A nanobody against dephospho-CoA kinase, one mutation at a time

A phenylalanine lies on a short strand of dephospho-CoA kinase from Actinomycetota, with helices close by. This strand and its surroundings are the site for a 122-residue nanobody. Every structure and outcome here is a computed prediction, and none has been checked in the laboratory.

Target sequence: MRQKVASADSRYLAMLIVGLTGGMGVGKSTVAQLLSEKGAKVIDVDALGRQIIEAGGSAVSDVIRRFGPAVASGDGGINRAALAEIVFGDEEQLTALEEISHPAINDLLDQTVEEIQSRDSIVVYDMAVLVESRLGCDTQHPYEVVVVVEAPMSDRLERLKNQRGIAESDALARIELQASDEERRAVAQFIIANGGDLDSLADATIELWDQLELLLESKNS

Starting nanobody: QVQLVETGGGLVQAGGSLRLSCAASGNISSFFAVGWYRQAPGKQRELVAAIYSLGPTKYADSVQGRFTISRDNAKNAVYLQMNSLTPEDTAVYFCNAEKGLFGGPSEDYQYWGQGTQVTVSS

In silico complex, binder last:
Amino acid sequence: MRQKVASADSRYLAMLIVGLTGGMGVGKSTVAQLLSEKGAKVIDVDALGRQIIEAGGSAVSDVIRRFGPAVASGDGGINRAALAEIVFGDEEQLTALEEISHPAINDLLDQTVEEIQSRDSIVVYDMAVLVESRLGCDTQHPYEVVVVVEAPMSDRLERLKNQRGIAESDALARIELQASDEERRAVAQFIIANGGDLDSLADATIELWDQLELLLESKNS
Amino acid sequence: QVQLVETGGGLVQAGGSLRLSCAASGNISSFFAVGWYRQAPGKQRELVAAIYSLGPTKYADSVQGRFTISRDNAKNAVYLQMNSLTPEDTAVYFCNAEKGLFGGPSEDYQYWGQGTQVTVSS
């Protein structure tokens, strides 16, 4: 096992940790896949969020204690539909859930990062909610560079319709519940503009990758 | 939406010093790079100094060792300490902040101040 050094001396753990985010329908998953193909270690933070409440998950006991036995599933995890009925549309209950789930996700994120064996790695936290939360921030390995994927609203709506079957009015309503483009730009060092053409998106991702490698190199100098 | 305001310019004798300040309305830690450019009459705008989000700095060869860029995230400001000034340093100095934009035209993701005049008399 590679010996880990806490944040006080990073010369032995030369990683660049990137937060990748974007609104619904911007093509963030395509950028994440392209970065993975370049050699990034991509961690799907949404998948970690599901893992903590599946059978054996680290947050199961705390969620049951807070929300009651009706949210327990027979398989030892959390009944997501039951939990959703409690928290959906109720800001106080959603906040209570997030106070349990976000630290658990961050702990699992830290464990995942600490298992990475490669030196000089670019690690990507693939996060649907970055601006809206402390995910990937309140950790031993916080992201240090924010990349935002943007796309024109018309392209986003078409992708949501074609790929997920979401009607335009429902897509707009969901988009308005997320952070705005302006709020994401306020925290982003880098922006990938996705105009809808895959070859152009791949070229933009290569340019981003080159900059991330330069930042990693400068960190190791 | 981001506004940058330069202060600290003026007239100074050769060999003297000035300190330029750039106050930002937005969070400067969220930019890929923040820095200073200058433009002398009849010349193209050129980079003077930059500080990148992770801390590294870059200087034009002509100012290396004489100028120092620094950043104060708490005050949301960037500074340029200019020492050993010569008449060749006479220019309008502009604060710049940029996002690293890929896949589109970049002009809307760079932010410029109005500029501050530095005049170095012989």

That phenylalanine is the target's F190. In the starting model, the nanobody's CDR3 loop runs along it, hydrogen bonding to the backbone of target residues Q189, I191 and A193. CDR1 sits by the target's A186 to F190, and CDR2 reaches its V145 and L215. Numbering is sequential along each chain and follows no antibody scheme. Each variant carries one nanobody mutation and is compared with the baseline, the best design up to that point.

Q: What does S53V do in CDR2?

A: It brings a large predicted gain. The serine only grazes the target's Q189, whereas valine packs against V145, Q189 and L215. A small nonpolar side chain probably suits this largely hydrophobic patch better than a hydroxyl does. S53V joins the baseline.

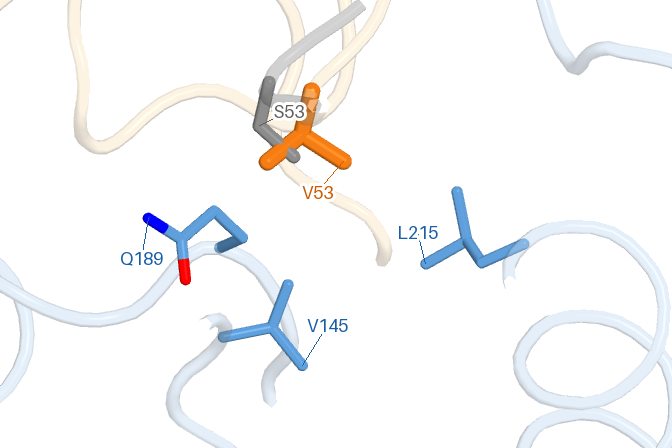
S53V beside target residues V145, Q189 and L215, with the old side chain gray, the new one orange and the target's residues blue. Here and below, any dashes link polar atoms that lie close in one sampled model; a bond that most other predictions lack is treated as absent in the text.

Q: How does G100A, in CDR3, compare?

A: It ranks higher. Alanine keeps glycine's backbone hydrogen bonds to the target's Q189 and I191 and adds packing against F190. Elsewhere, the nanobody's F32 gains contact with Q189, and its F102 with I192. The methyl group plausibly fills a small gap while steadying the loop. G100A is carried forward alongside S53V.

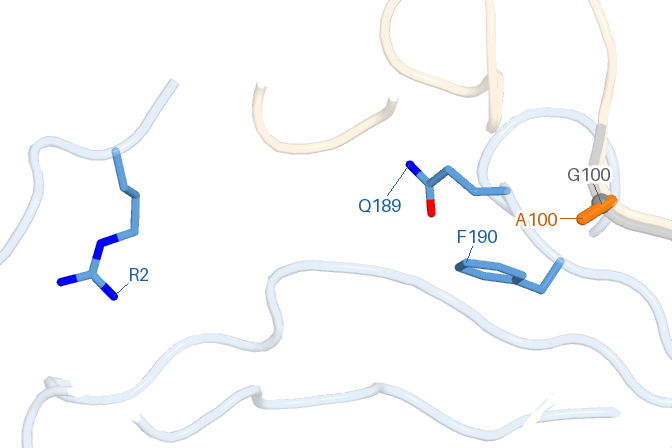
G100A with target residues Q189 and F190.

Q: What happens with V53I in CDR2?

A: This mutation is predicted to be harmful. Isoleucine meets the same target residues as valine, V145, Q189 and L215, and the nanobody's L54 picks up K219. These contacts do not explain the loss, though the extra carbon may be more than the space comfortably holds. The baseline keeps valine.

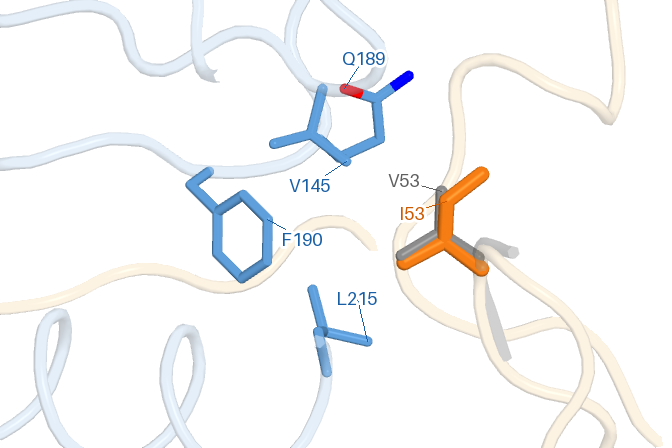
V53I with target residues V145, Q189, F190 and L215.

Q: How does F102E fare in CDR3?

A: It ranks far lower and is dropped. The phenylalanine lies between strand and helix, against the target's F190, I192, A204, E207, L208 and Q211. Glutamate keeps the backbone hydrogen bonds to I191 and A193 but loses F190, L208 and Q211, and it brings a negative charge close to E207. Lost hydrophobic packing and charge repulsion probably both contribute.

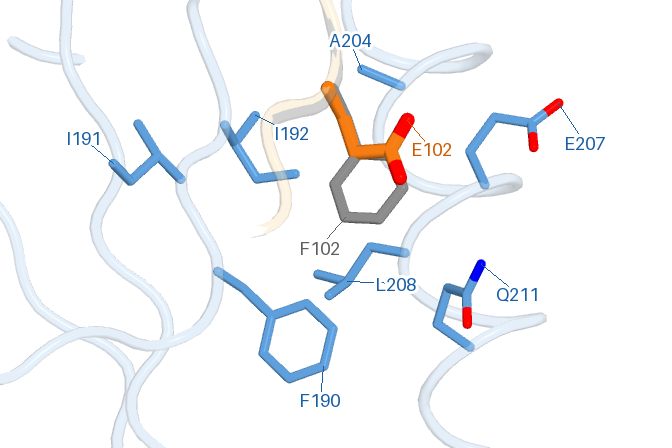
F102E among target residues F190, I192, A204, E207, L208 and Q211.

Q: What is the effect of V53F in CDR2?

A: The result is a large predicted loss. The ring retains valine's contacts with the target's V145, Q189 and L215 and adds F190. However, the nanobody's L54 trades V145 for L215, and its P56 leaves S218. The bulk seems to push the rest of CDR2 out of place, so valine stays.

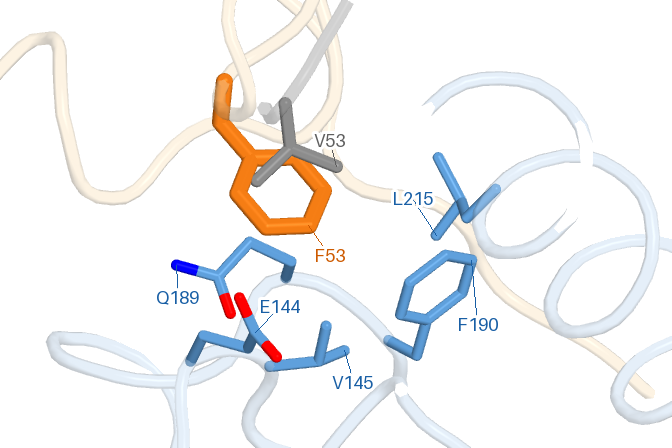
V53F with target residues V145, Q189, F190 and L215.

Q: What does G103F do in CDR3?

A: It is predicted to be very harmful. Glycine only brushes the target's A193 and A204. The new phenylalanine packs against F190, A204, E207 and L208 and forms backbone hydrogen bonds with I191 and A193. These are the partners of the nanobody's F102 in the baseline, which suggests that the loop slips along the strand. The pose shifts, and S30 in CDR1 loses the target's A186 and V187 while taking over the bond from S29 to Q189. The baseline is unchanged.

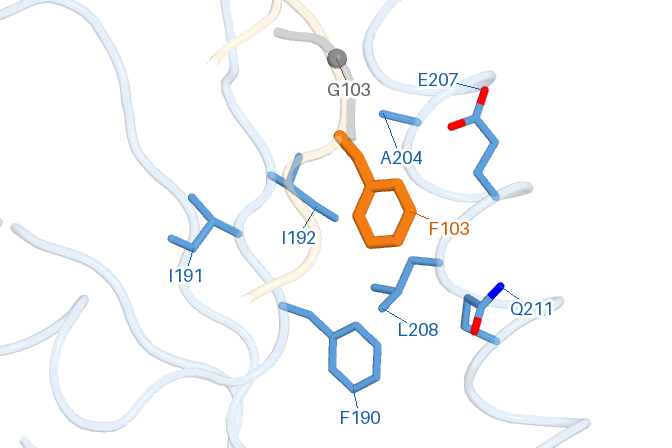
G103F with target residues F190, I191, A204, E207 and L208.

Q: How does K99P, in CDR3, turn out?

A: This variant ranks far lower and is set aside. Lysine hydrogen bonds to the backbone of the target's R185 and A188. With proline, no reliable pose emerges, so there are no new contacts to read. Proline cannot donate those bonds, and its ring may also distort the loop just where it meets the strand.

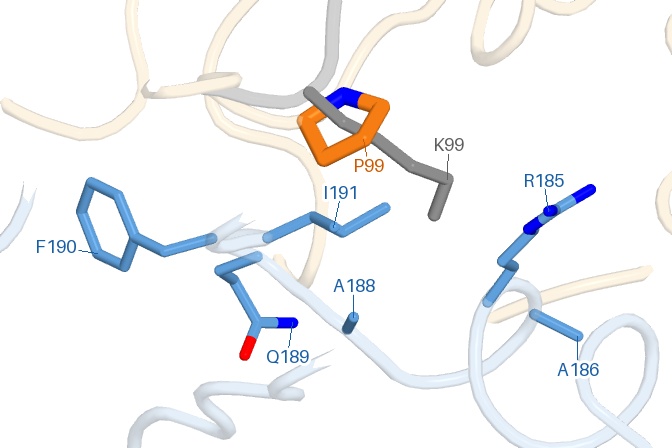
K99P with target residues R185, A188 and I191.

Q: What happens with V53S in CDR2?

A: A large predicted loss follows. Serine gives up valine's packing against the target's V145, Q189 and L215, making only glancing contact with the first two. Valine is therefore still preferred with A100 present, and it remains. Taken together, the variants here suggest that serine is too small or polar, while isoleucine and phenylalanine are too large.

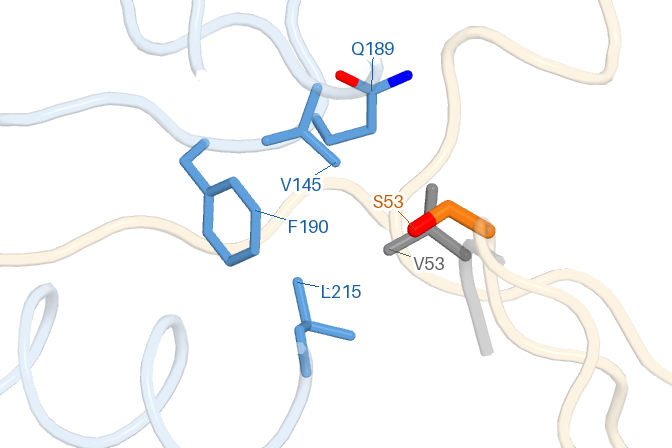
V53S with target residues V145, Q189, F190 and L215.

Q: How does F32I compare in CDR1?

A: It ranks far below the baseline. Phenylalanine spans the target's Q189, F190 and Q211, but isoleucine touches only F190. The nanobody's L54 also moves from V145 to L215 and K219, and its F102 loses I192. Hydrophobicity alone seems insufficient without the ring's reach and flat shape. F32 is retained.

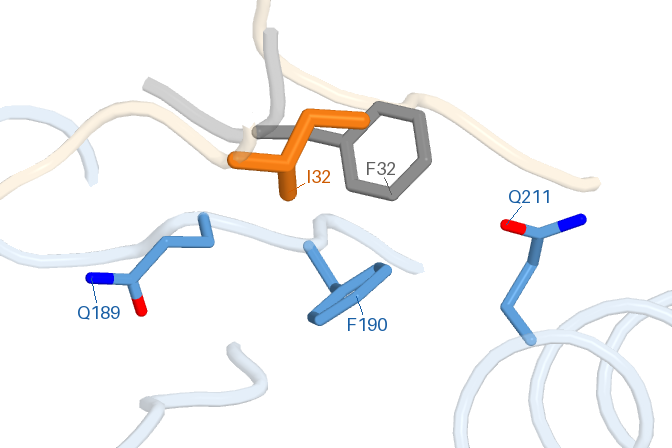
F32I with target residues Q189, F190 and Q211.

Q: What is the effect of L54V in CDR2?

A: The mutation is predicted to be strongly harmful. Leucine rests against the target's E144 and V145, while the valine variant has no trustworthy pose. Valine is shorter and branches nearer the backbone, so it may miss this surface or alter the loop, but the cause is uncertain. Leucine stays.

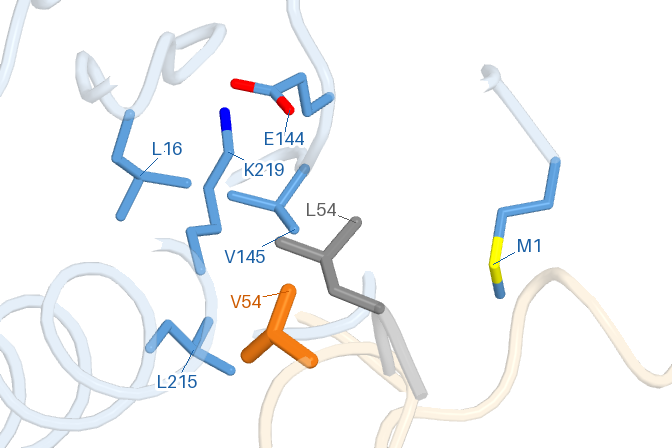
L54V laid onto the earlier design's pose, with target residues E144, V145, L215 and K219.

Q: How does F32T fare in CDR1?

A: It gives a predicted loss and is not kept. Threonine still touches the target's F190 and adds a hydrogen bond to the backbone of Q189, but the ring's packing against Q189 and Q211 disappears. The nanobody's F102 again loses I192. The new bond may explain why threonine costs less than isoleucine, though neither matches the ring.

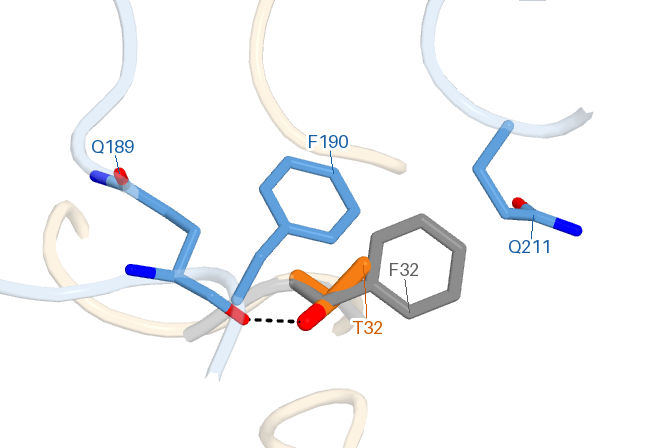
F32T with target residues Q189, F190 and Q211.

Q: What does A100Y do in CDR3?

A: It ranks far lower. Alanine sits against the target's F190, its backbone bonded to Q189 and I191, whereas tyrosine leaves the complex without a dependable pose. A space that welcomes a methyl group probably cannot take an aromatic ring without breaking the backbone pairing. The baseline keeps alanine.

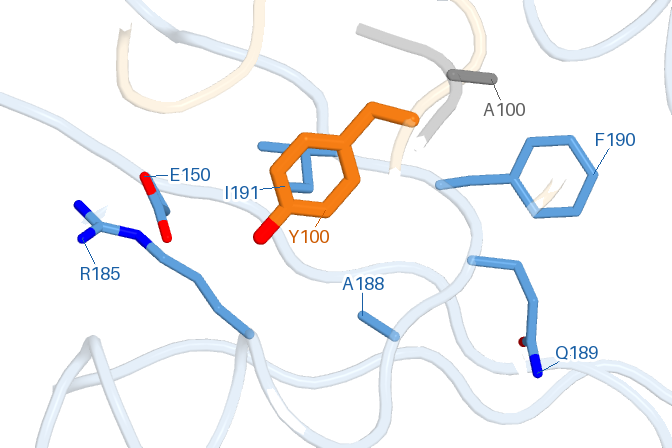
A100Y laid onto the earlier design's pose, with target residues Q189, F190 and I191.

Q: How does G104S, in CDR3, turn out?

A: It is predicted to be harmless, ranking about level with the baseline. Glycine and serine both just skim the target's A193, although the nanobody's F102 loses contact with I192. The position appears to lie at the rim of the interface, where a small polar group changes little. With no clear gain, glycine stays.

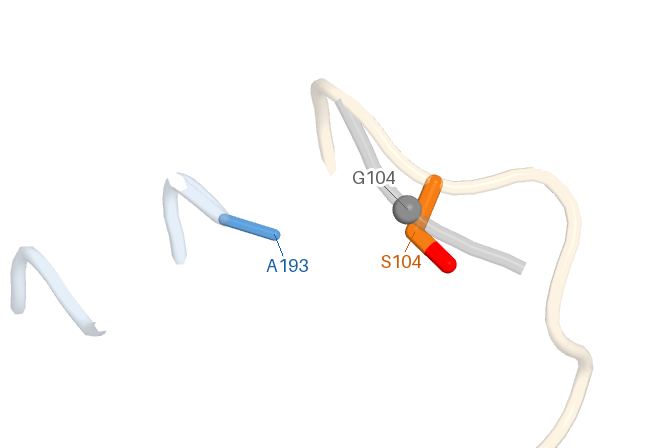
G104S near target residue A193.

Q: What happens with G103R in CDR3?

A: The outcome is a large predicted loss. Where glycine hardly meets the target's A193 and A204, arginine packs against D203 and A204. No salt bridge appears despite the acidic neighbors, and the nanobody's F102 loses Q211. As with phenylalanine here, a large side chain seems to disturb F102, or the loop may need glycine's flexibility. G103 remains.

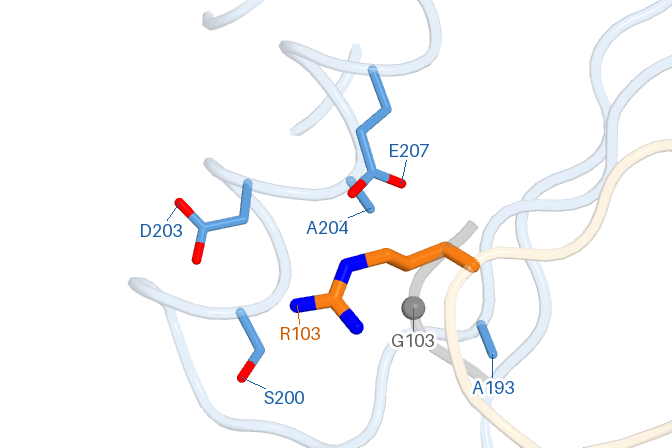
G103R with target residues A193, D203, A204 and E207.

Q: What is the effect of S29I in CDR1?

A: This variant ranks much lower and is discarded. The serine's backbone hydrogen bonds to the target's Q189. With isoleucine, the nanobody adopts a different pose, and this residue has no lasting contact with the target. Because the original bond uses the backbone, the effect is probably indirect, perhaps a change in the shape of CDR1.

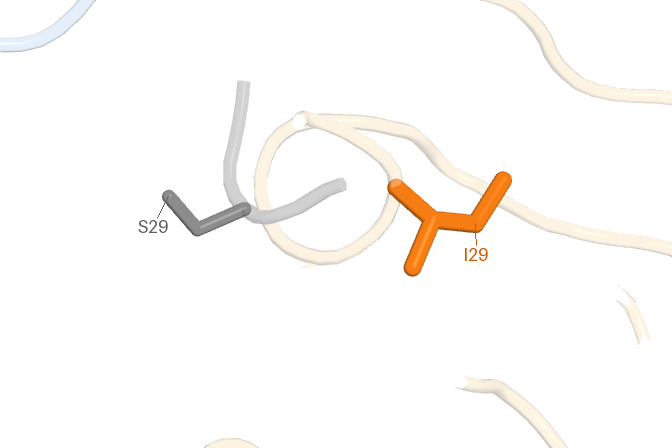
S29I with the old binder laid onto the new pose, where no target residue is close enough to be drawn.

Q: How does L101V compare in CDR3?

A: It is predicted to be helpful. Both leucine and valine pack against the target's I191, so the contacts do not account for the gain. Valine generally favors extended backbones, which may suit a stretch that pairs with the target's strand. L101V joins S53V and G100A in the baseline.

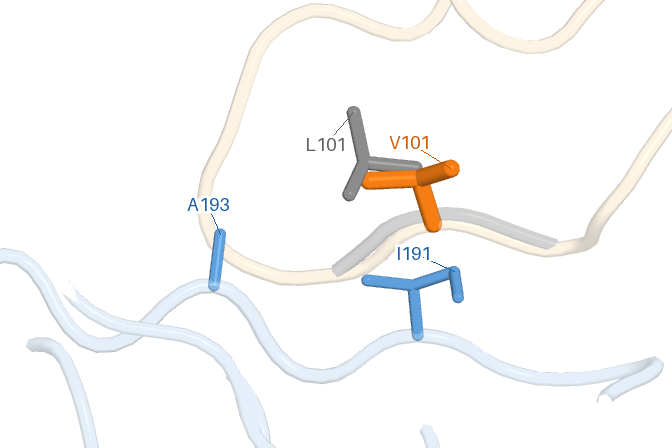
L101V with target residues I191 and A193.

Q: What does L54R do in CDR2?

A: It is predicted to be very harmful. In place of leucine's packing against the target's E144 and V145, arginine forms a salt bridge with E144 and touches L215, but it also comes near the positively charged K219. The nanobody's F32 loses Q189 as well. Repulsion and lost packing probably outweigh the salt bridge, and the baseline keeps leucine.

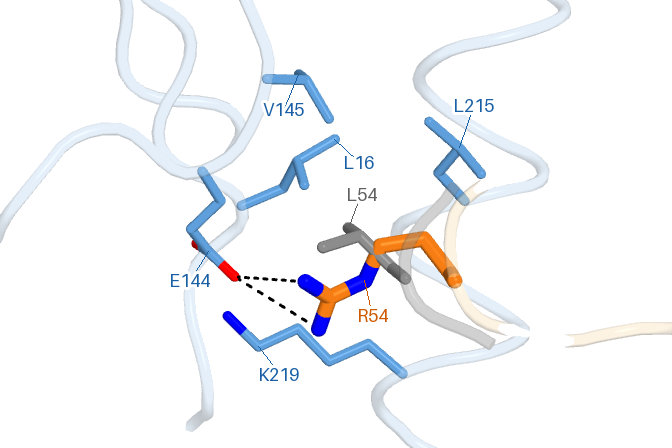
L54R with target residues E144, V145, L215 and K219.

The best design overall carries S53V, G100A and L101V. It ranks far higher than the starting nanobody, and its interface is modelled with confidence.

Final nanobody: QVQLVETGGGLVQAGGSLRLSCAASGNISSFFAVGWYRQAPGKQRELVAAIYVLGPTKYADSVQGRFTISRDNAKNAVYLQMNSLTPEDTAVYFCNAEKAVFGGPSEDYQYWGQGTQVTVSS

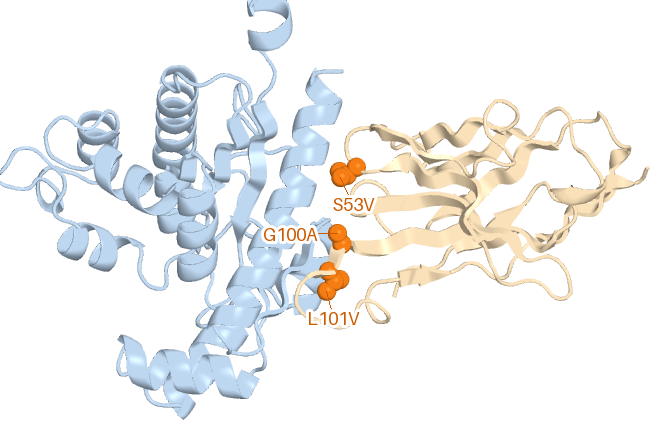
The whole final complex, with the target pale blue, the nanobody pale orange and the side chains changed by S53V, G100A and L101V as orange spheres.

For this target, the predictions favor a CDR3 that pairs its backbone with the strand at Q189, I191 and A193. Along that stretch, they favor the nanobody's K99 bonding to the target's backbone, a small alanine at 100, valine at 101 and phenylalanine at 102, tucked between the target's F190 and the helix bearing L208. Position 103 does best as glycine, while 104 also accepts serine. The nanobody's Y109, never varied, adds hydrogen bonds to the target's E150 and R185.

Around this core, the predictions favor serine at 29, an aromatic ring at 32, valine at 53 and leucine at 54, with A100, F32, V53 and F102 together surrounding the target's F190. They argue against extra bulk at 53, 100 and 103, smaller side chains at 32 and 54, isoleucine at 29, proline at 99, and charges placed beside like charges at the target's E207 or K219. Side chains sized to the available space, leaving neighboring contacts intact, are what these models favor most.